The target is a putative ArsR family transcriptional regulator from Verrucomicrobiota, possibly just one domain of it. Its binding site combines a helical surface with a strand that can pair with a strand of our 93-residue minibinder.

Target sequence: MATKKVKADRCVTMLKALADEHRWDIVRTLLAESLSVSQLGERLGMPQPNVSKHLAILRAAGIVVTERVGKEVRGGIAAAFRAELSRNKNRLDLGCCSFDFNAARK

Starting binder: HVSKKVLKAFELFKKLVSKGEISVDEAEEYIKFFEENGVEMSIIGKEPGLLEIYVELPNGEEFEGEAKLKSEEDADRKEVKTVDELLEEEENQ

Structure prediction before any mutation:
Amino acid sequence: MATKKVKADRCVTMLKALADEHRWDIVRTLLAESLSVSQLGERLGMPQPNVSKHLAILRAAGIVVTERVGKEVRGGIAAAFRAELSRNKNRLDLGCCSFDFNAARK
Amino acid sequence: HVSKKVLKAFELFKKLVSKGEISVDEAEEYIKFFEENGVEMSIIGKEPGLLEIYVELPNGEEFEGEAKLKSEEDADRKEVKTVDELLEEEENQ
Repeated sequence: MATKKVKADRCVTMLKALADEHRWDIVRTLLAESLSVSQLGERLGMPQPNVSKHLAILRAAGIVVTERVGKEVRGGIAAAFRAELSRNKNRLDLGCCSFDFNAARK
Repeated sequence: HVSKKVLKAFELFKKLVSKGEISVDEAEEYIKFFEENGVEMSIIGKEPGLLEIYVELPNGEEFEGEAKLKSEEDADRKEVKTVDELLEEEENQ
């Protein structure tokens, strides 16, 4: 029925946004602290244009927001996305897919 | 019981995942197909760029695998065939 199809469509949207190795790292980093494009590039060993491209993709998916702070653009996790993760122990569970942003239990 | 169509798609999916890489468009097509045909599927992202994949057929047959998402640079811009199109090609061999 429509409910399962809606969840499957959201899984595809999240896969497009989150399954890239670099975007996963960006999201996990921003969950811990907001950083500028230059700081993300330094932290992750990634060119700033690539960081900006990934942030735009994550922004379009509703995962991150960006704002100008001084001369730089800073990224953070969108409030609605963070609230969803907080209600679910830092996991996004969409039925047919889930994304676990906790450190792997060891 | 499981239809021949679903069994063939399951085998094609196992082959795809066993190659070790999958594009988002390929994953999208199988997610849609399995949802439409009542097959349970779980894709779990716990590590950067790595997907843990689980599929369970209605008859209890299971598959577990891992695959990396192809990077945007590695992903071909060619159209990805739907599962139904892939199945049709198998029948026409």

At the start, the binder's second helix lies against target A8, V12, L15 and K16, while its second strand makes backbone hydrogen bonds to target C96, S98 and D100. All structures and binding effects here are computed predictions, not measurements. Each mutant edits the current lead, the best binder so far.

Binder loop residue M41 grazes target C96, and L69, in the fourth strand, rests on target A19. Will M41→A/L69→I let the binder engage more strongly? No, it is predicted to engage less strongly. I69 reaches target L15 as well as A19, but binder E28 loses its salt bridge to target K16, and other packing rearranges. Either edit could be responsible.

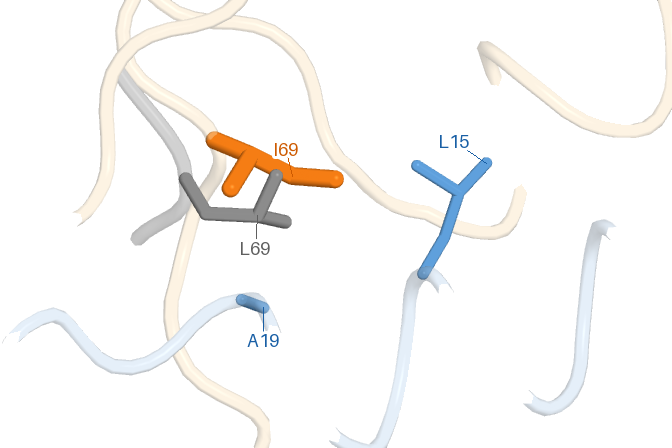
L69→I beside target L15 and A19, with the old side chain gray, the new one orange and target residues blue. Only one of the repeated predictions is pictured each time, with dashes for its possible hydrogen bonds; the discussion ignores those that don't recur across predictions.

In the binder's second helix, E28 touches target V12 and pairs with K16, while loop residue K46 brushes target W24, R28 and D100. Does E28→D/K46→Q give the target a stronger partner? No, a weaker one is predicted. Neither new residue holds a steady contact, and the binder shifts. Aspartate keeps the charge but may be too short to use it.

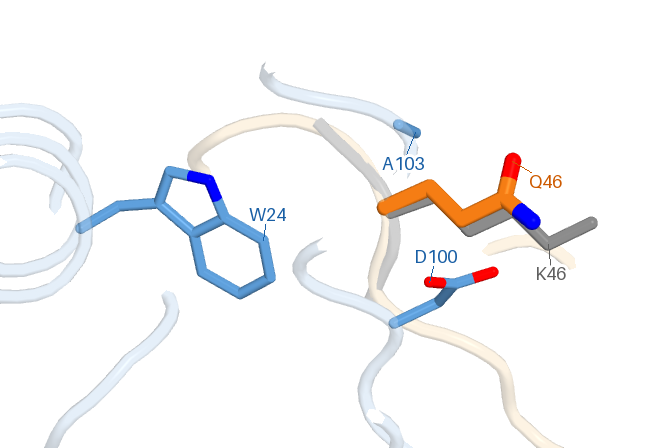
K46→Q with target W24, D100 and A103.

What follows from E28→F alone, which puts an aromatic ring where glutamate meets target V12 and K16? Predicted binding is reduced. F28 still touches V12, but the salt bridge goes and binder I31 moves from target V12 to C96. The bulky ring may unsettle the helix's fit.

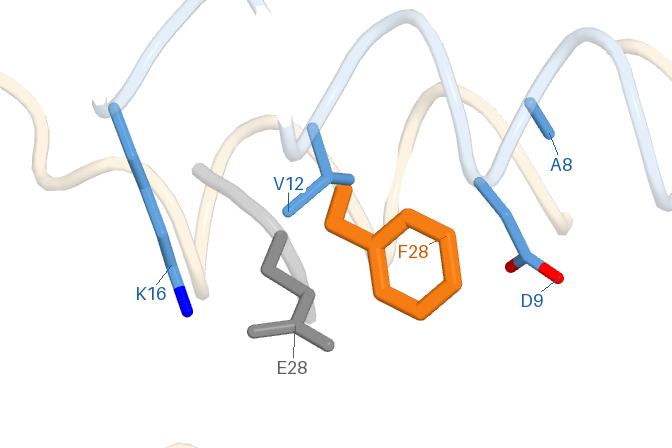
E28→F with target A8, D9, V12 and K16.

Binder I44, in the second strand, only skims target S98. Does I44→A lose or gain affinity? Neither, by prediction. Alanine skims S98 too, suggesting that the larger side chain adds little. The starting design remains the current lead.

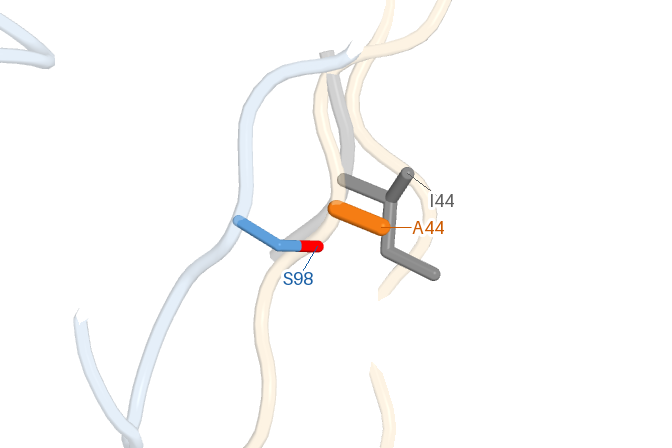
I44→A beside target S98.

E28→Q/E47→R neutralizes the binder's partner for target K16 and reverses a loop charge at the edge of target W24. Is this mutant worse at binding? No, the two are computed to be comparable. Q28 keeps the contact with target V12, and R47 remains peripheral. The salt bridge seems dispensable here, though the edits are not kept.

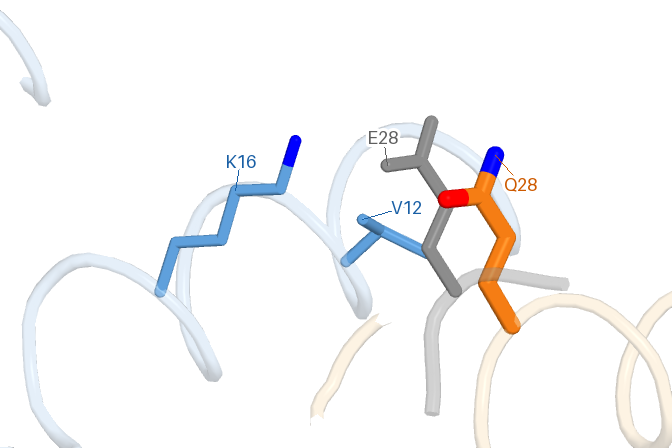
E28→Q with target V12 and K16.

Binder G45, in the second strand, bonds to target S98 and D100 through its backbone, while loop residue E73 has no steady contact. Will G45→L/E73→M make the binder engage more strongly? Yes, in the prediction it does, and this mutant becomes the current lead. L45 keeps the backbone bonds and settles against target W24 and F99, while binder K46 gains target A103. M73 finds no steady partner, so leucine covering the aromatic patch is the likelier cause, although the edits are not tested separately.

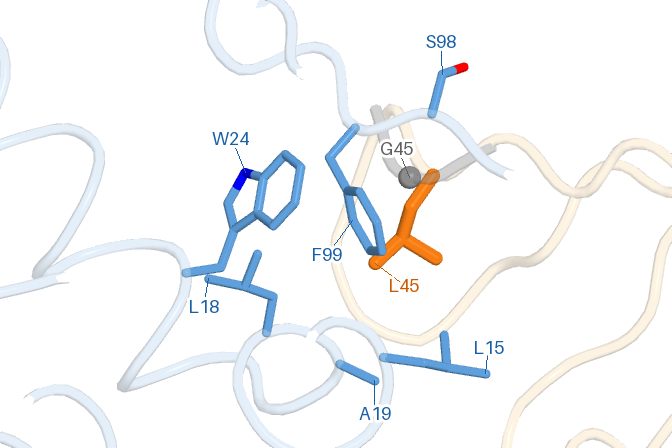
G45→L with target L15, L18, A19, W24, S98 and F99.

On the binder's second helix, I31 meets target A8 and V12, and K32 has no lasting contact; on its strand, L45 covers target W24 and F99. Does I31→M/K32→N/L45→W make a stronger partner? No, a far weaker one is predicted. W45 adds target L15 and A19, but M31 moves to target C96 and N32 hardly reaches A8. Tryptophan may crowd the site, or methionine may anchor the helix poorly. Extra contacts at one position need not mean a better fit.

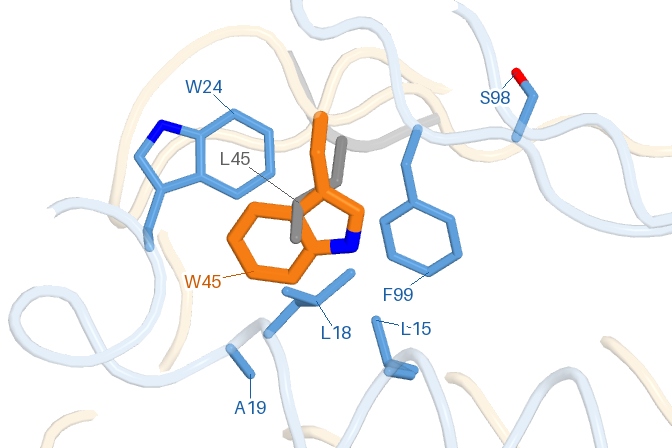
L45→W with target L15, L18, A19, W24, S98 and F99.

Binder helix residue E35 lies against target K4, K5 and A8, hydrogen bonding to the K5 backbone. In the binder's loops, S42 grazes target C96 and P48 rests on target E21 and W24. What does E35→R/S42→T/P48→I do? It greatly reduces modelled binding. R35 retains only A8, T42 stays marginal, and I48 adds target D25. Arginine near two lysines could be repelled, and losing proline could loosen the loop, but neither effect is isolated.

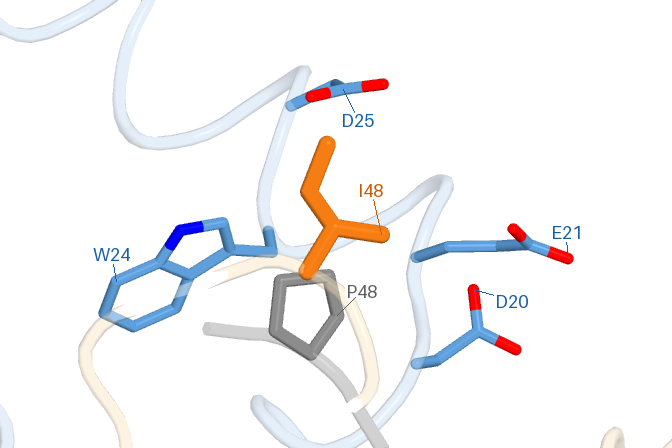
P48→I with target D20, E21, W24 and D25.

E28→G/S42→Q/I44→T removes the side chain meeting target V12 and K16, and alters two that brush target C96 and S98. Is affinity lost or gained? Neither is predicted, so the current lead stays. G28 scarcely reaches V12, Q42 remains marginal, and T44 hydrogen bonds to S98. Binder D25 takes over the salt bridge to K16, which may compensate.

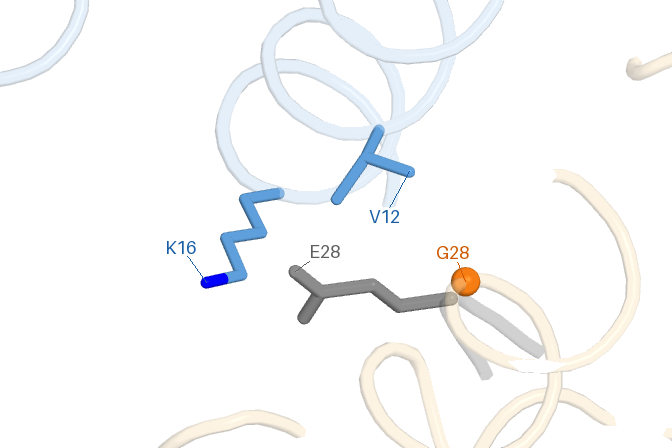
E28→G with target V12 and K16.

Binder I43, in the second strand, pairs its backbone with target C96 and S98. Is I43→L worse at binding? No, it is predicted to be better and becomes the current lead. L43 preserves the pairing and adds packing against target C97. Moving the side chain's branch away from the backbone probably improves the fit.

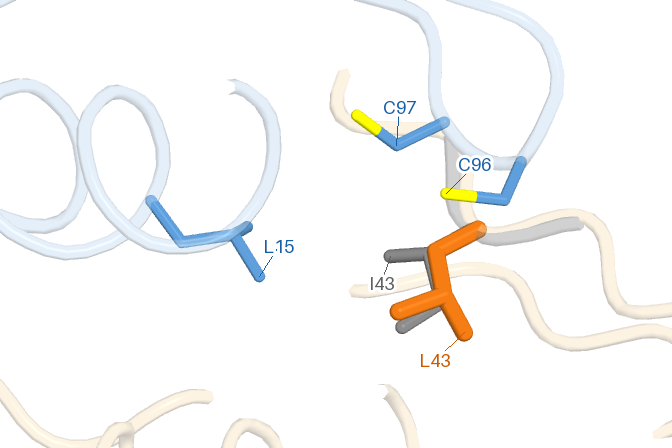
I43→L with target L15, C96 and C97.

Will L43→P, at the position now touching target C97 and bonded to C96 and S98, strengthen engagement? No, engagement is expected to be far weaker. P43 still touches C97 and bonds to S98, but the bond to C96 disappears. Proline has no backbone amide hydrogen to donate, which likely disrupts the strand pairing.

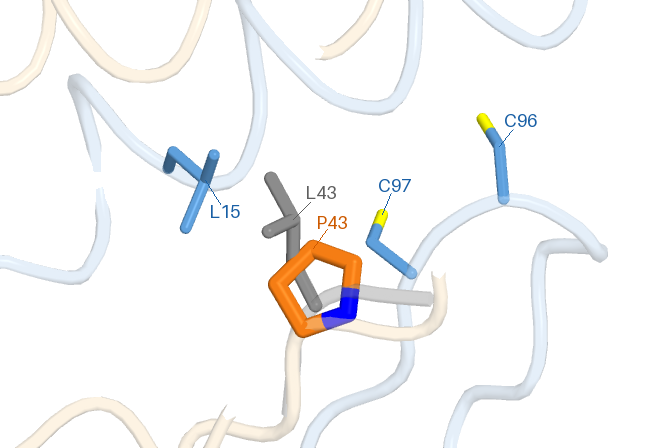
L43→P with target L15, C96 and C97.

In the current lead, loop residue E72 only brushes target K16. Does E72→A offer a stronger partner? No, an equivalent one by prediction, and it is not kept. A72 has no steady contact, and there was apparently little to lose.

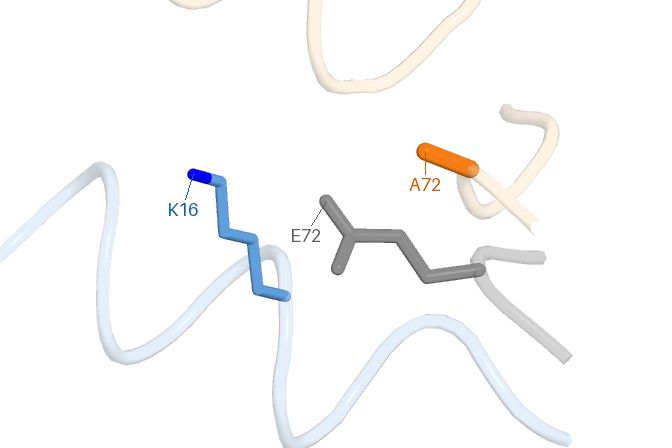
E72→A with target K16.

How does I44→Q affect binding, given that this strand residue only skims target S98? Computed binding is about the same, leaving the current lead in place. Q44 hydrogen bonds to S98, and binder S71 gains target D20. The new bond may merely replace one to water.

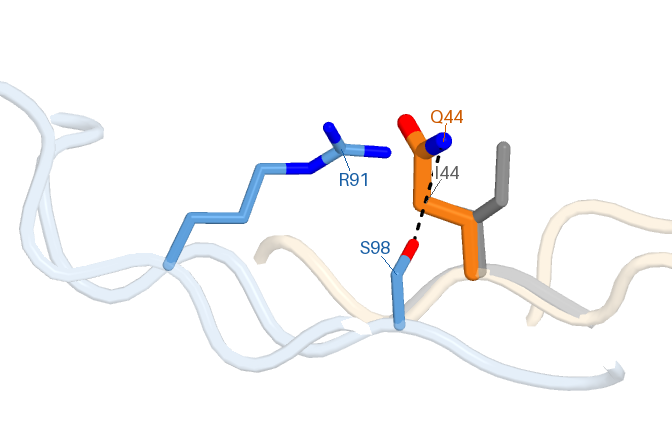
I44→Q with target R91 and S98.

On the binder's second helix, D25 grazes target K16 and I31 meets target A8 and V12, while loop residue S42 brushes target C96. Does D25→F/I31→Y/S42→P lose or gain affinity? It gains predicted affinity, and all three edits enter the current lead. Y31 holds A8 and V12, F25 has no steady contact, and P42 stays marginal. Binder L43 now reaches target C11 and L15, and binder V24 adds target A19, although binder E35 releases target K4 and K5. Better hydrophobic seating may explain the gain, but this mutant cannot assign it to one edit.

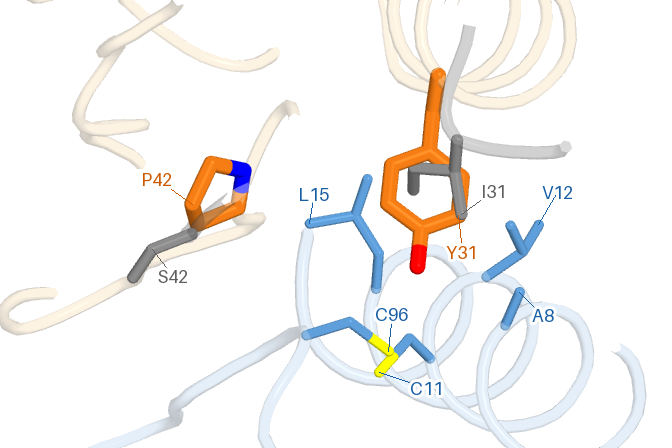
I31→Y/S42→P with target A8, C11, V12, L15 and C96.

Binder Y31 covers target A8 and V12, and binder L43 sits among target C11, L15 and C97. Is Y31→L/L43→F worse at binding? Yes, it is modelled as worse. L31 makes only glancing contacts, and F43 keeps its backbone bonds but loses the packing. One side chain may be too small, or the other too bulky.

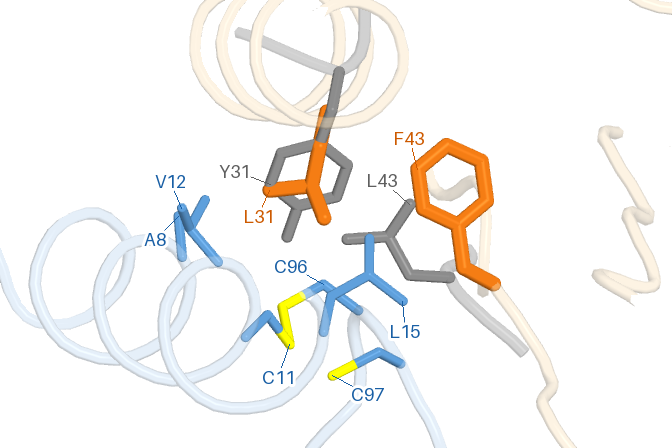
Y31→L/L43→F with target A8, C11, V12, L15, C96 and C97.

On the binder's second helix, E28 still meets target V12 and pairs with K16, while E35 only skirts target K4, K5 and A8. Will E28→D/E35→V tighten engagement? No, the prediction is far worse. The binder cannot be placed reliably on the target, so no contacts can explain the loss. Aspartate again appears in a weaker mutant, but again with another edit.

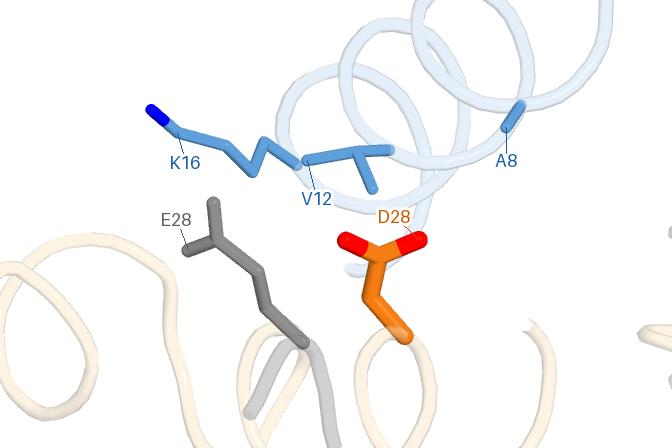
E28→D with target A8, V12 and K16.

Does Y31→V, shrinking the helix residue that covers target A8 and V12, give a stronger partner? No, a weaker one is predicted. V31 keeps only V12, and binder L43 loses target C11 and L15, even as binder E35 regains target K5 and A8. This suggests that tyrosine supports the strand's packing as well as its own.

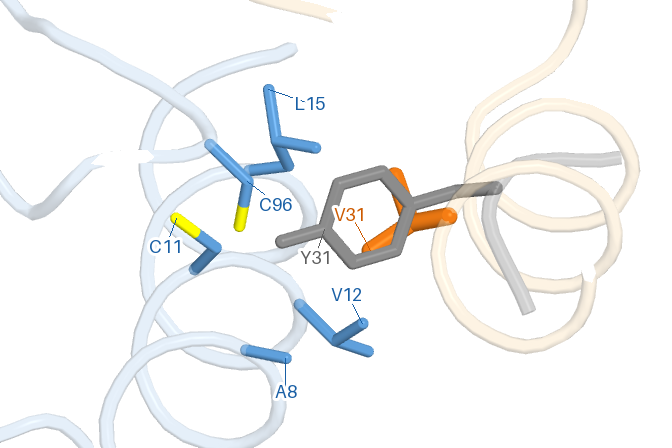
Y31→V with target A8, C11, V12, L15 and C96.

The best design overall carries D25→F/I31→Y/S42→P/I43→L/G45→L/E73→M. It is predicted to bind far better than the start, with a confidently modelled interface.

Final binder: HVSKKVLKAFELFKKLVSKGEISVFEAEEYYKFFEENGVEMPLILKEPGLLEIYVELPNGEEFEGEAKLKSEMDADRKEVKTVDELLEEEENQ

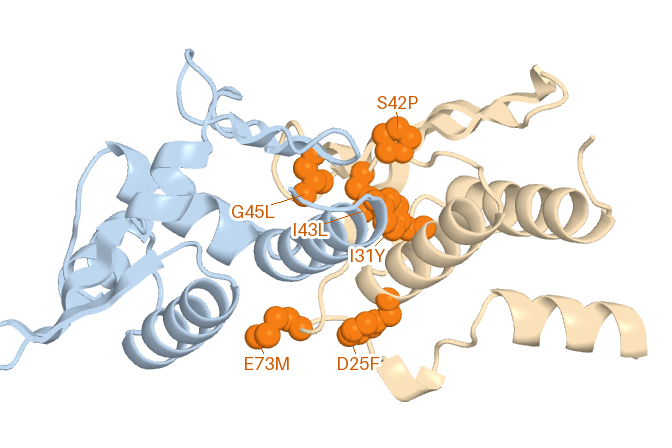
The final complex, with the target pale blue, the binder pale orange and side chains that differ from the start as orange spheres.

The predictions favor a binder strand whose backbone pairs with target C96, S98 and D100, carrying leucine at 43 against target C11, L15 and C97, and leucine at 45 against target W24 and F99. On the binder's helix, they favor Y31 over target A8 and V12, with binder V24 against target L15, K16 and A19. Binder P48 on target E21 and W24, and binder L69 on target L15 and A19, extend that packing. At the rim of the final model, binder S71, E72 and M73 meet target D20, R23 and H54, respectively.

Binder position 44 tolerates varied side chains. Glutamate suits position 28, although mutants with glutamine or glycine there hold level. The predictions argue against proline at 43, phenylalanine at 28 and valine at 31. Less certainly, because these edits come with others, they also discourage aspartate at 28, phenylalanine at 43, tryptophan at 45, and replacing binder E35 or P48.